# Side-chain replacements in a minibinder against shikimate kinase

The target was shikimate kinase from Bacteroidota.

Target sequence: MHLILVGFMGSGKSTLGKRISEQMGRPLIDMDSRLEEKFGCSITAYVAEFGIDSFRSEEAELLIAIMKEPESVIATGGGTPCADGAIAFMREHGVVVHLSVSVPELTKRLKGNLSSRPLLADVHPDDLERVIGRNLLVRAACYGGAHAKWDNHSYDDDQLASKLSSIGWRLREAL

Starting binder sequence: MPDSKEYKEELIKAFIIALGGKPLSKKNLKKAKKLVDELVKFTMDRIEKSKKGKKYNPGADVEDSKPHKKLLKFLKSLKQ

Predicted complex (target, then binder):
Amino acid sequence: MHLILVGFMGSGKSTLGKRISEQMGRPLIDMDSRLEEKFGCSITAYVAEFGIDSFRSEEAELLIAIMKEPESVIATGGGTPCADGAIAFMREHGVVVHLSVSVPELTKRLKGNLSSRPLLADVHPDDLERVIGRNLLVRAACYGGAHAKWDNHSYDDDQLASKLSSIGWRLREAL
Amino acid sequence: MPDSKEYKEELIKAFIIALGGKPLSKKNLKKAKKLVDELVKFTMDRIEKSKKGKKYNPGADVEDSKPHKKLLKFLKSLKQ
């Protein structure tokens, strides 16, 4: 079974995914990186030129394709679980884990990188926390179908080992 | 399944932050909780329907659903 990480931008999906990949000896698949490699440009630039519906179609094609790859740690995009049937599809092919980070902490992490994020590109810094709160409000329901929810405010090797142990039985479950 | 109570509490916190951090009145908190309950139920019902063979449909997004629109409309009404 794959290990599939979902969560808001800035929740640490890629960073934690890399640590898990190294610890477990599984490949890391970062969906945003794969899509940007395919596009030859940033996701923000792709969406600006071709629209969000085109991006969602490309994202869905990639999600379907990567489930056929060897058992991996998959870092999804922040909106990947929001498409109709996406979370259920992920649950069929892997253990889905929601990485949870508070709005104040997300705000702190995202301040230096707004222009690279379609949802945040034009947001004034004084409004950032309110906008993140609004966007998380919209997206948190997308994550609610995950198998587990992990607090990802800080990293701790023992805490990670405990978290992986808590889902180990699901990772061994046959499809 | 993650604890649905915890998810609802996080959604309420996000709602308050979206309003600029002020606590909601008792009346408004009750309404926000009701709308959040509806949103979570919608999400869980969709997961259950997908177990019964509903296809992955990238053309339809949870963010465009009626429960989301109701919650965002209420948020907007409180900002004025």
């Amino acid at each position: 079974m794959h290990l599939i990480l979902v969560g808001f931008m800035g929740s640490g999906k890629s960073t934690l995914g890399k640590r898990i990949s190294e610890q477990m000896g599984r490949p890391l698949i970062d969906m945003d990186s794969r899509l940007e490699e395919k596009f030859g440009c940033s996701i923000t630039a792709y969406v600006a030129e071709f629209g969000i519906d085109s991006f969602r179609s490309e994202e869905a094609e990639l999600l379907i394709a990567i489930m056929k790859e060897p058992e991996s740690v998959i870092a999804t995009g922040g909106g990947t679980p929001c498409a109709d049937g996406a979370i259920a599809f992920m649950r069929e092919h892997g253990v889905v884990v929601h990485l949870s980070v508070s709005v104040p902490e997300l705000t702190k992490r995202l301040k230096g990188n707004l222009s690279s994020r379609p949802l945040l590109a034009d947001v004034h810094p004084d409004d950032l926390e309110r906008v993140i709160g609004r966007n998380l409000l919209v997206r948190a329901a997308c994550y609610g179908g995950a198998h587990a929810k992990w607090d990802n405010h800080s990293y701790d090797d023992d805490q990670l080992a405990s978290k992986l142990s808590s889902i180990g039985w699901r990772l061994r479950e046959a499809l | 399944m993650p604890d649905s109570k915890e998810y609802k509490e996080e959604l309420i916190k996000a709602f308050i932050i979206a309003l600029g951090g002020k606590p909601l009145s008792k009346k408004n908190l009750k309404k926000a909780k009701k709308l959040v309950d509806e949103l979570v139920k919608f999400t869980m019902d969709r997961i259950e329907k997908s177990k019964k063979g509903k296809k992955y449909n990238p053309g339809a997004d949870v963010e465009d659903s009626k429960p989301h629109k109701k919650l965002l409309k209420f948020l907007k009404s409180l900002k004025q």

All structures and binding effects described here were computed, and none was measured.

## Candidate 1: A14Y

Ala14, in the binder's first helix, rested against the target's Leu137. With tyrosine there, computed binding went up sharply. The ring kept that contact and also reached target Val103, Leu136 and Ala140, probably covering a nonpolar patch that a methyl group left exposed. This candidate became the template, the best design so far and the basis for further replacements.

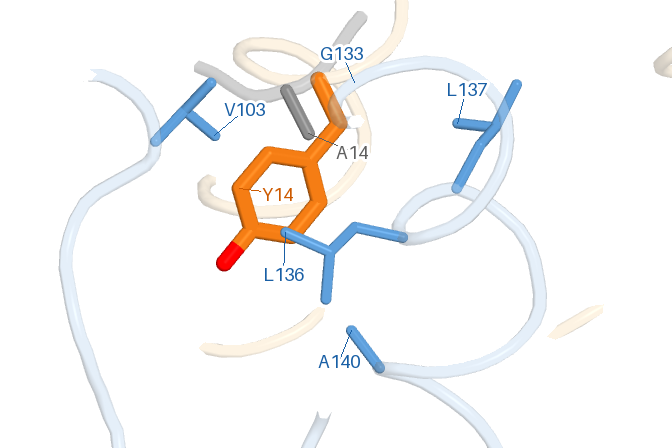
A14Y, with the old side chain in gray, the new one in orange, and target Val103, Gly133, Leu136, Leu137 and Ala140 in blue. Throughout, dashed lines are the polar contacts of just the one model drawn; only those that persist from model to model count as bonds in the text.

## Candidate 2: L11M

One helical turn away, binder Leu11 also lay against target Leu137. Predicted affinity increased with methionine, which was carried forward. Met11 touched both Leu137 and Ala140 of the target, suggesting that a longer, flexible nonpolar chain fitted this surface better.

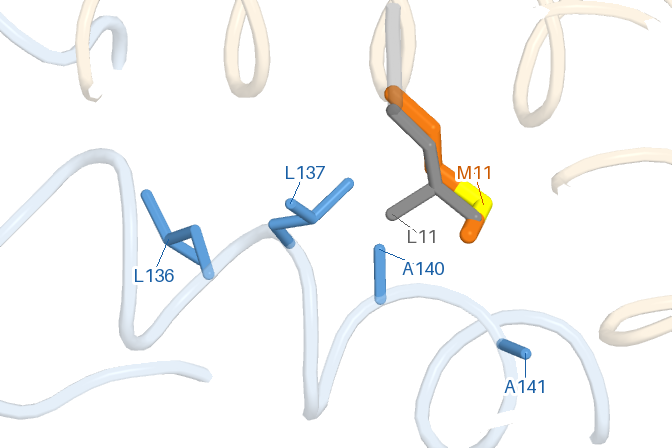
L11M beside target Leu136, Leu137, Ala140 and Ala141.

## Candidate 3: Y14N

The template's Tyr14 covered target Val103, Gly133, Leu136, Leu137 and Ala140. The asparagine candidate came out behind in the prediction and was dropped. Of those partners, Asn14 retained only Gly133 and Leu137. A short, polar amide was probably a poor cover for this hydrophobic patch.

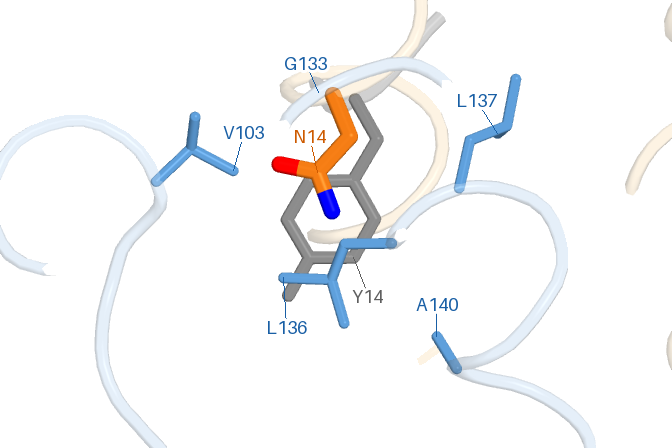
Y14N with target Val103, Gly133, Leu136, Leu137 and Ala140.

## Candidate 4: D61L+V62A

In the binder's long loop, Asp61 grazed target Arg56, Cys82, Ala83 and Asp84, while Val62 leaned on Cys82 and shared a backbone hydrogen bond with it. Computed binding held steady, so the template stayed. Leu61 settled against target Arg56 and Ala83, and Ala62 kept only the hydrogen bond. The packing gained and lost may have balanced.

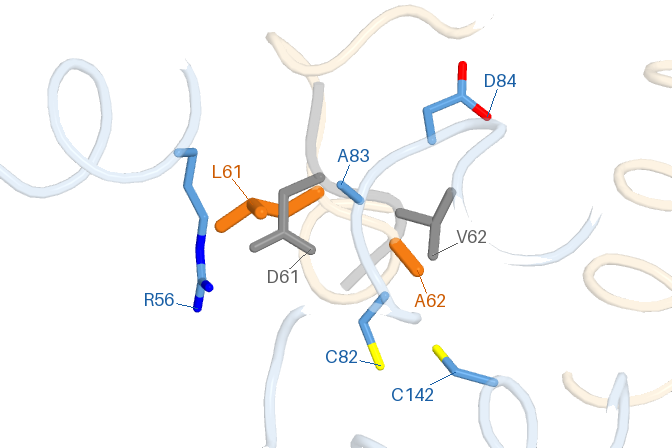
D61L+V62A near target Arg56, Cys82, Ala83 and Asp84.

## Candidate 5: I17E

Ile17, in the binder's first helix, contacted target Val103, Glu129 and Gly133. Predicted affinity decreased steeply with glutamate, and isoleucine was retained. Glu17 touched only target Val103. The likely costs were lost nonpolar packing and a negative charge placed near the target's Glu129.

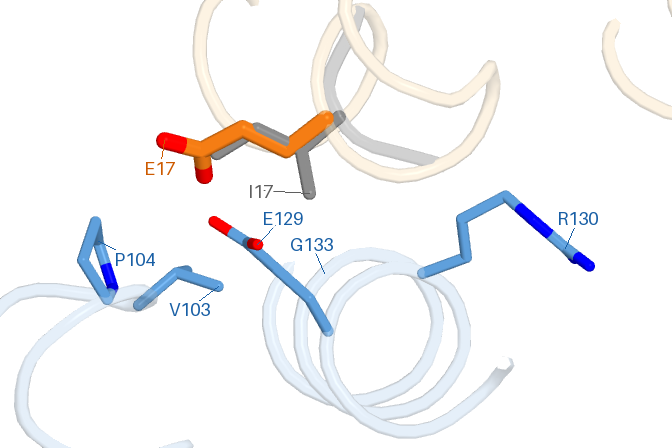
I17E facing target Val103, Glu129, Arg130 and Gly133.

## Candidate 6: R46Q+L71E

Arg46, in the binder's second helix, formed a salt bridge with target Asp84, and Leu71, in the third, met target Leu137. The candidate came out far behind in the prediction and was discarded. The binder could not be placed reliably, so its new contacts were unknown. Removing the ion pair or charging a hydrophobic contact could each have hurt, but neither replacement was tested alone.

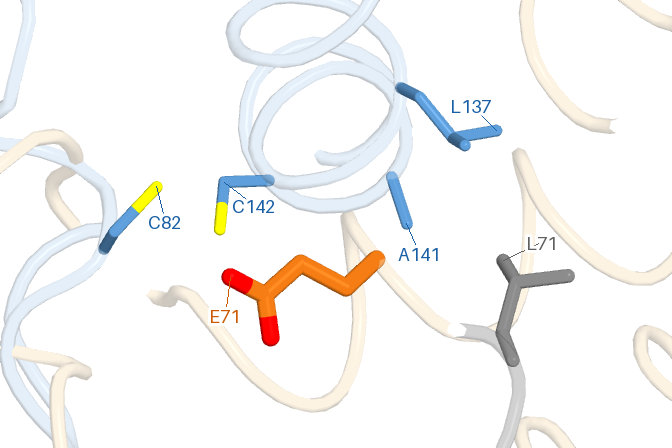
L71E, overlaid on the template's pose, with target Cys82, Leu137, Ala141 and Cys142.

## Candidate 7: D61F+V62K

Binder Asp61 still only skimmed the target around Arg56 and Ala83, and Val62 held target Cys82 through packing and a backbone hydrogen bond. Predicted affinity was essentially unchanged, and neither replacement was kept. Phe61 contacted target Arg56, Gly79, Cys82 and Ala83, while Lys62 preserved the hydrogen bond and lay against target Asp84. The backbone apparently mattered more here than the side chains.

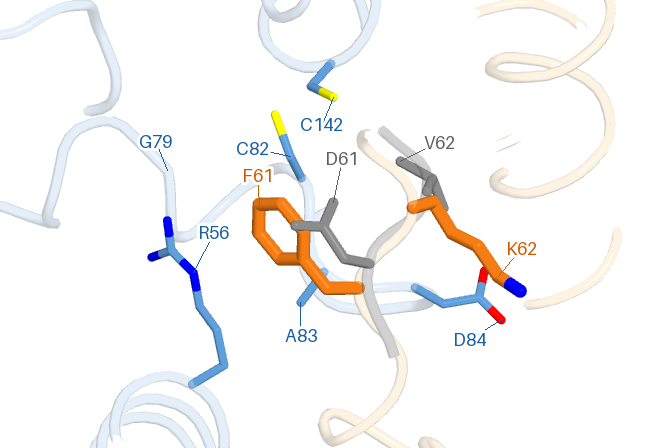
D61F+V62K among target Arg56, Gly79, Cys82, Ala83 and Asp84.

## Candidate 8: V40W+K52G

Val40, in the binder's second helix, scarcely reached target Ala141, and Lys52, in the following loop, had no stable partner. Computed binding went up, making this the new template. Trp40 lay on target Ala141 and Gly144, whose small size plausibly left room for a broad ring. The Gly52 backbone hydrogen-bonded to target Glu92, perhaps helped by glycine's flexibility. Elsewhere, binder Asn57 regained a backbone bond to target Asp84, and binder Met11 lost contact with target Leu137. The gain could not be assigned to either replacement alone.

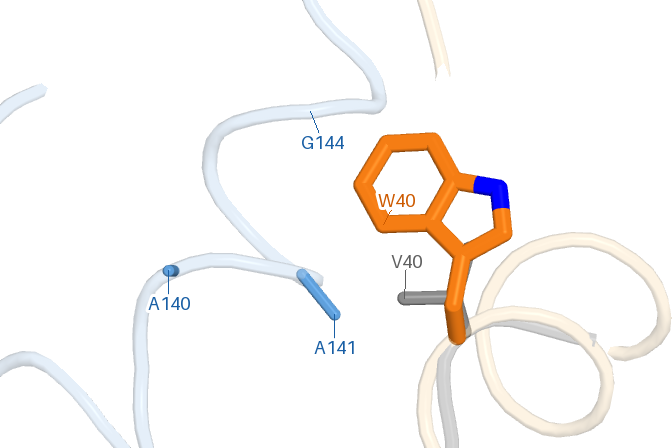
V40W alongside target Ala140, Ala141 and Gly144.

## Candidate 9: F15Y

Phe15, in the binder's first helix, sat against target Leu137. Adding a hydroxyl made predicted affinity decrease, so phenylalanine stayed. Tyr15 still touched the same leucine, and small shifts around binder Val62 and Glu63 offered no clear explanation. One possibility was the cost of partly burying a polar group.

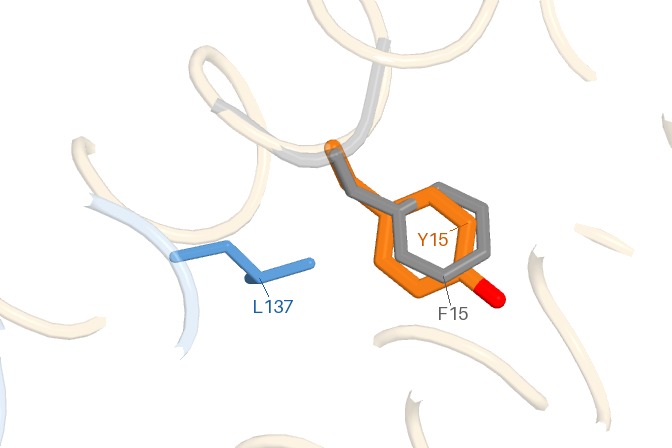
F15Y next to target Leu137.

## Candidate 10: H68A

His68, in the binder's third helix, rested on target Val138 and hydrogen-bonded to its backbone. The alanine candidate came out level in the prediction and was not adopted. Ala68 lost the bond and only brushed the valine, which suggested that the histidine's contacts contributed little overall.

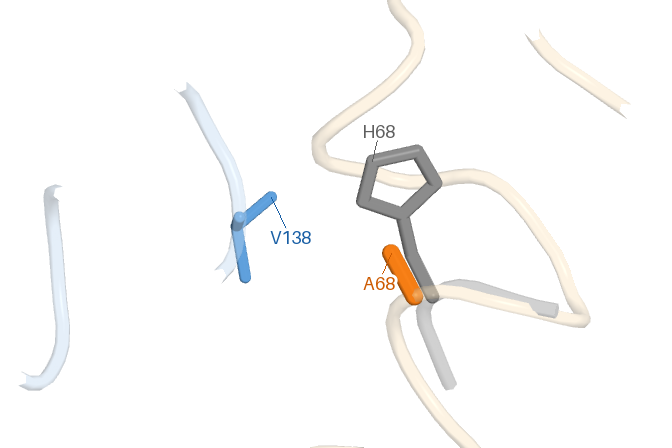
H68A beside target Val138.

## Candidate 11: H68A+K76D

Here the replacement of binder His68, the partner of target Val138, was paired with one at Lys76, which had no lasting target contact. Computed binding hardly moved, leaving the template in place. Ala68 packed against the valine this time, and Asp76 formed a salt bridge with target Arg134. Binder Glu6 and Glu10 also came near the like-charged target Asp151, possibly offsetting any benefit.

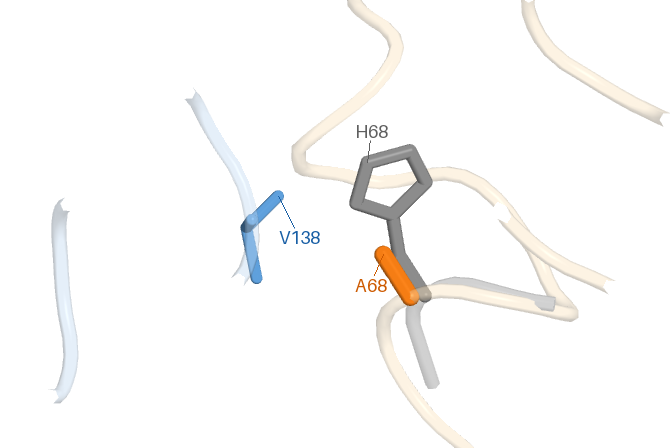
The H68A replacement of this pair, with target Val138.

## Candidate 12: Y56F

The binder's loop residue Tyr56 nestled among target Ala60, Leu63, Ile64, Gly85, Ala86 and Phe89. Predicted affinity stayed about the same with phenylalanine, and the template kept tyrosine. Phe56 made all the same contacts, implying that this hydrophobic pocket had little use for the hydroxyl.

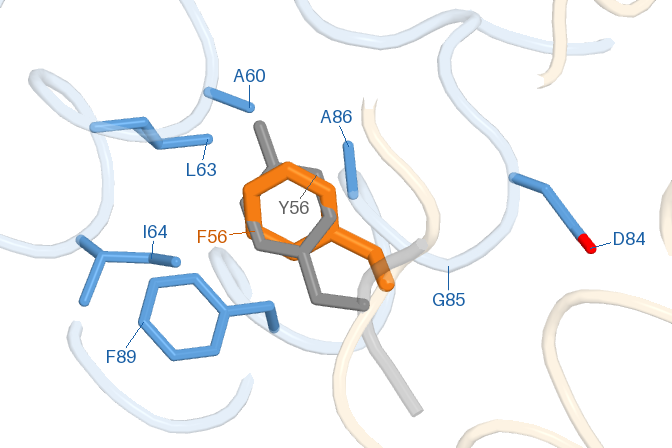
Y56F amid target Ala60, Leu63, Ile64, Gly85, Ala86 and Phe89.

## Candidate 13: A60K

The binder's own Ala60 shared a backbone hydrogen bond with target Asp84. Lysine made no appreciable difference to computed binding and was not retained. The bond persisted, as expected of a main-chain interaction, but the new positive charge formed no salt bridge with the aspartate.

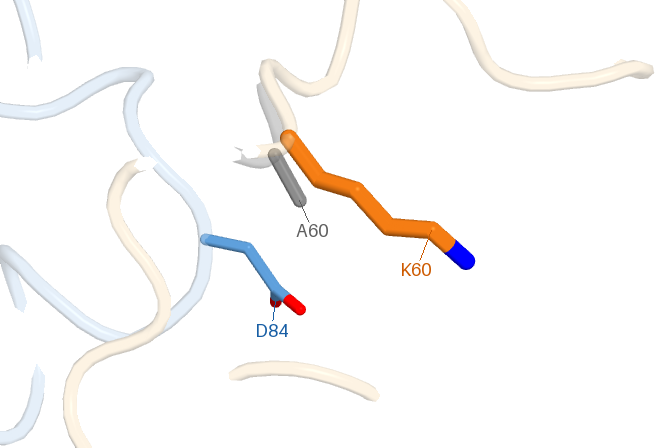
A60K near target Asp84.

## Candidate 14: K54R

Lys54, in the binder's loop, had no consistent target contact in the template. With arginine the prediction was roughly a tie, so lysine remained. Arg54 found no partner either, and exchanging one unengaged positive side chain for another presumably changed little.

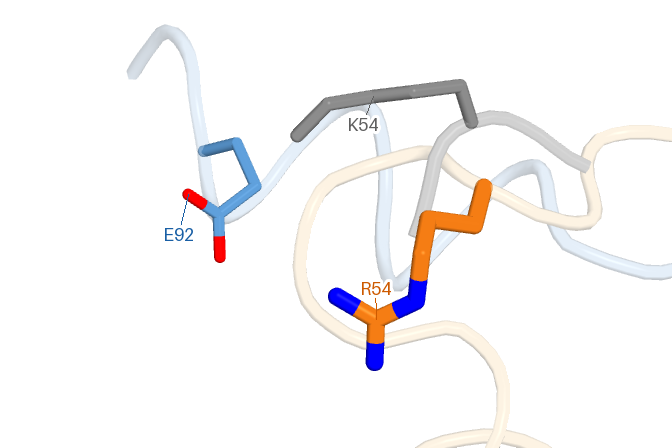
K54R with target Glu92.

## Candidate 15: I17G

This replacement removed the binder side chain that touched target Val103, Glu129 and Gly133. Computed binding went down by a wide margin, and the candidate was set aside. Gly17 merely grazed target Arg130, and binder His68 lost its hydrogen bond to target Val138. Together with I17E, this pointed to a need for nonpolar bulk, although glycine may also have loosened the helix.

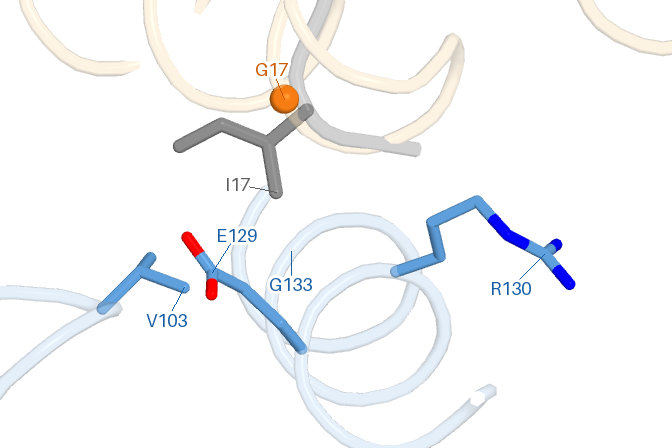
I17G opposite target Val103, Glu129, Arg130 and Gly133.

## Candidate 16: Y14R+L39V

Binder Tyr14 spanned target Val103, Gly133, Leu136, Leu137 and Ala140, whereas Leu39, in the binder's second helix, just reached Leu137. The pair came out behind in the prediction and was not kept. Arg14 lost target Gly133 and Ala140, and Val39 lightly touched target Ala141. Losing the ring was the likelier cause, in line with Y14N, though the two effects were not separated.

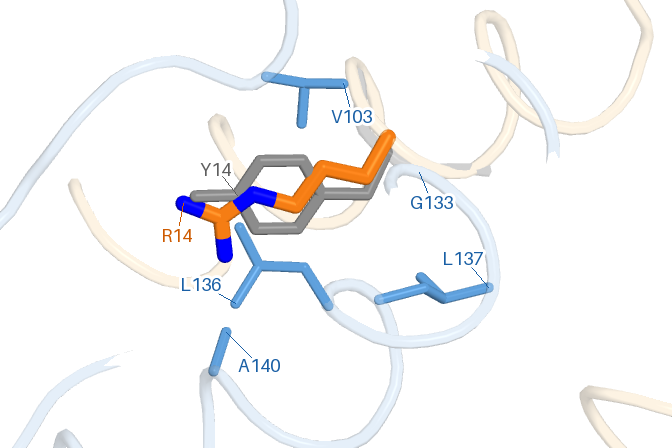
Y14R against target Val103, Gly133, Leu136, Leu137 and Ala140.

## Candidate 17: G53N

Gly53, in the binder's loop, made only glancing contact with target Glu92. Asparagine left predicted affinity about where it was, and the template stood. Asn53 had no stable target partner, so the lost contact was probably unimportant.

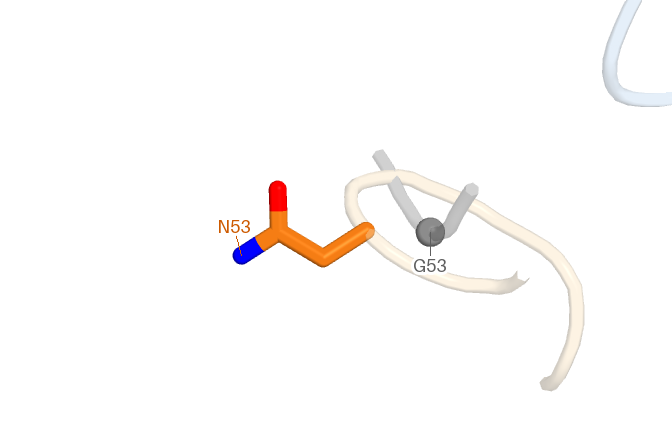
G53N, with no target residue close enough to be drawn.

## Candidate 18: L39I+G53Y

Binder Leu39 and Gly53 lay at the fringes of target Leu137 and Glu92, respectively. Computed binding remained much the same, and neither replacement was adopted. Ile39 brushed target Ala141, while Tyr53 entered the pocket of target Ala60, Leu63, Ile64, Gly85, Ala86 and Phe89. Binder Tyr56 moved toward target Asp53, Arg56 and Ser57, and binder Gly52 lost its hydrogen bond. One ring had apparently substituted for another with no net gain.

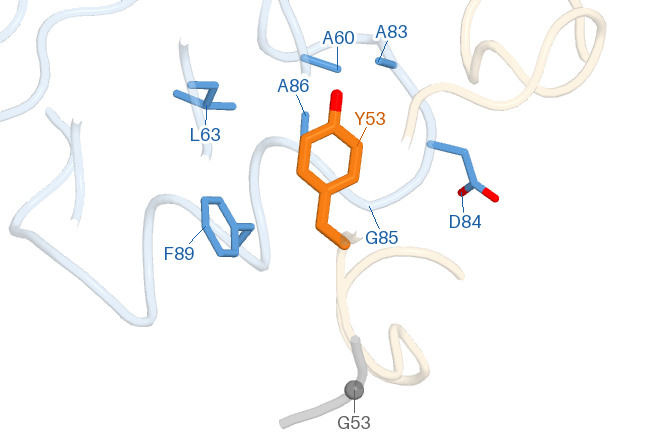
G53Y, with the template overlaid on the new pose, near target Ala60, Leu63, Gly85, Ala86 and Phe89.

## The final design and what the predictions favor

The best design was candidate 8, carrying A14Y+L11M+V40W+K52G. It came out far ahead of the starting binder in the prediction, with a confidently modelled interface.

Final binder sequence: MPDSKEYKEEMIKYFIIALGGKPLSKKNLKKAKKLVDELWKFTMDRIEKSKGGKKYNPGADVEDSKPHKKLLKFLKSLKQ

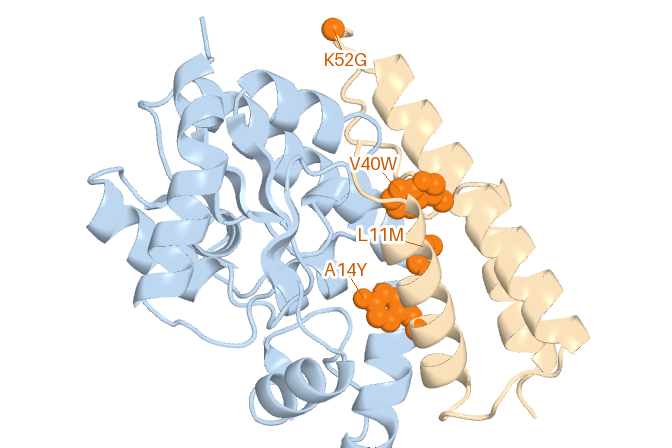
The final complex, with the target in pale blue, the binder in pale orange, and side chains that differ from the start as orange spheres.

Above all, the predictions favored nonpolar coverage of the target surface around Val103, Leu137 and Ala140 by the binder's first helix. That meant an aromatic ring at position 14, isoleucine's hydrophobic bulk at 17, methionine over leucine at 11, and phenylalanine over tyrosine at 15. Binder Trp40, lying on target Ala141 and Gly144, was favored together with Gly52.

The binder's loop supplied an aromatic ring to the pocket near target Phe89, and backbone hydrogen bonds to target Cys82 and Asp84. Tyrosine and phenylalanine served equally at binder position 56, and the replacements tried at 53, 54, 60, 61, 62, 68 and 76 brought no predicted gain, even when they added contacts.

The predictions argued against alanine, asparagine and probably arginine at binder position 14, and against glutamate or glycine at 17. They also strongly disfavored giving up the binder's Arg46 salt bridge while placing a charge at position 71.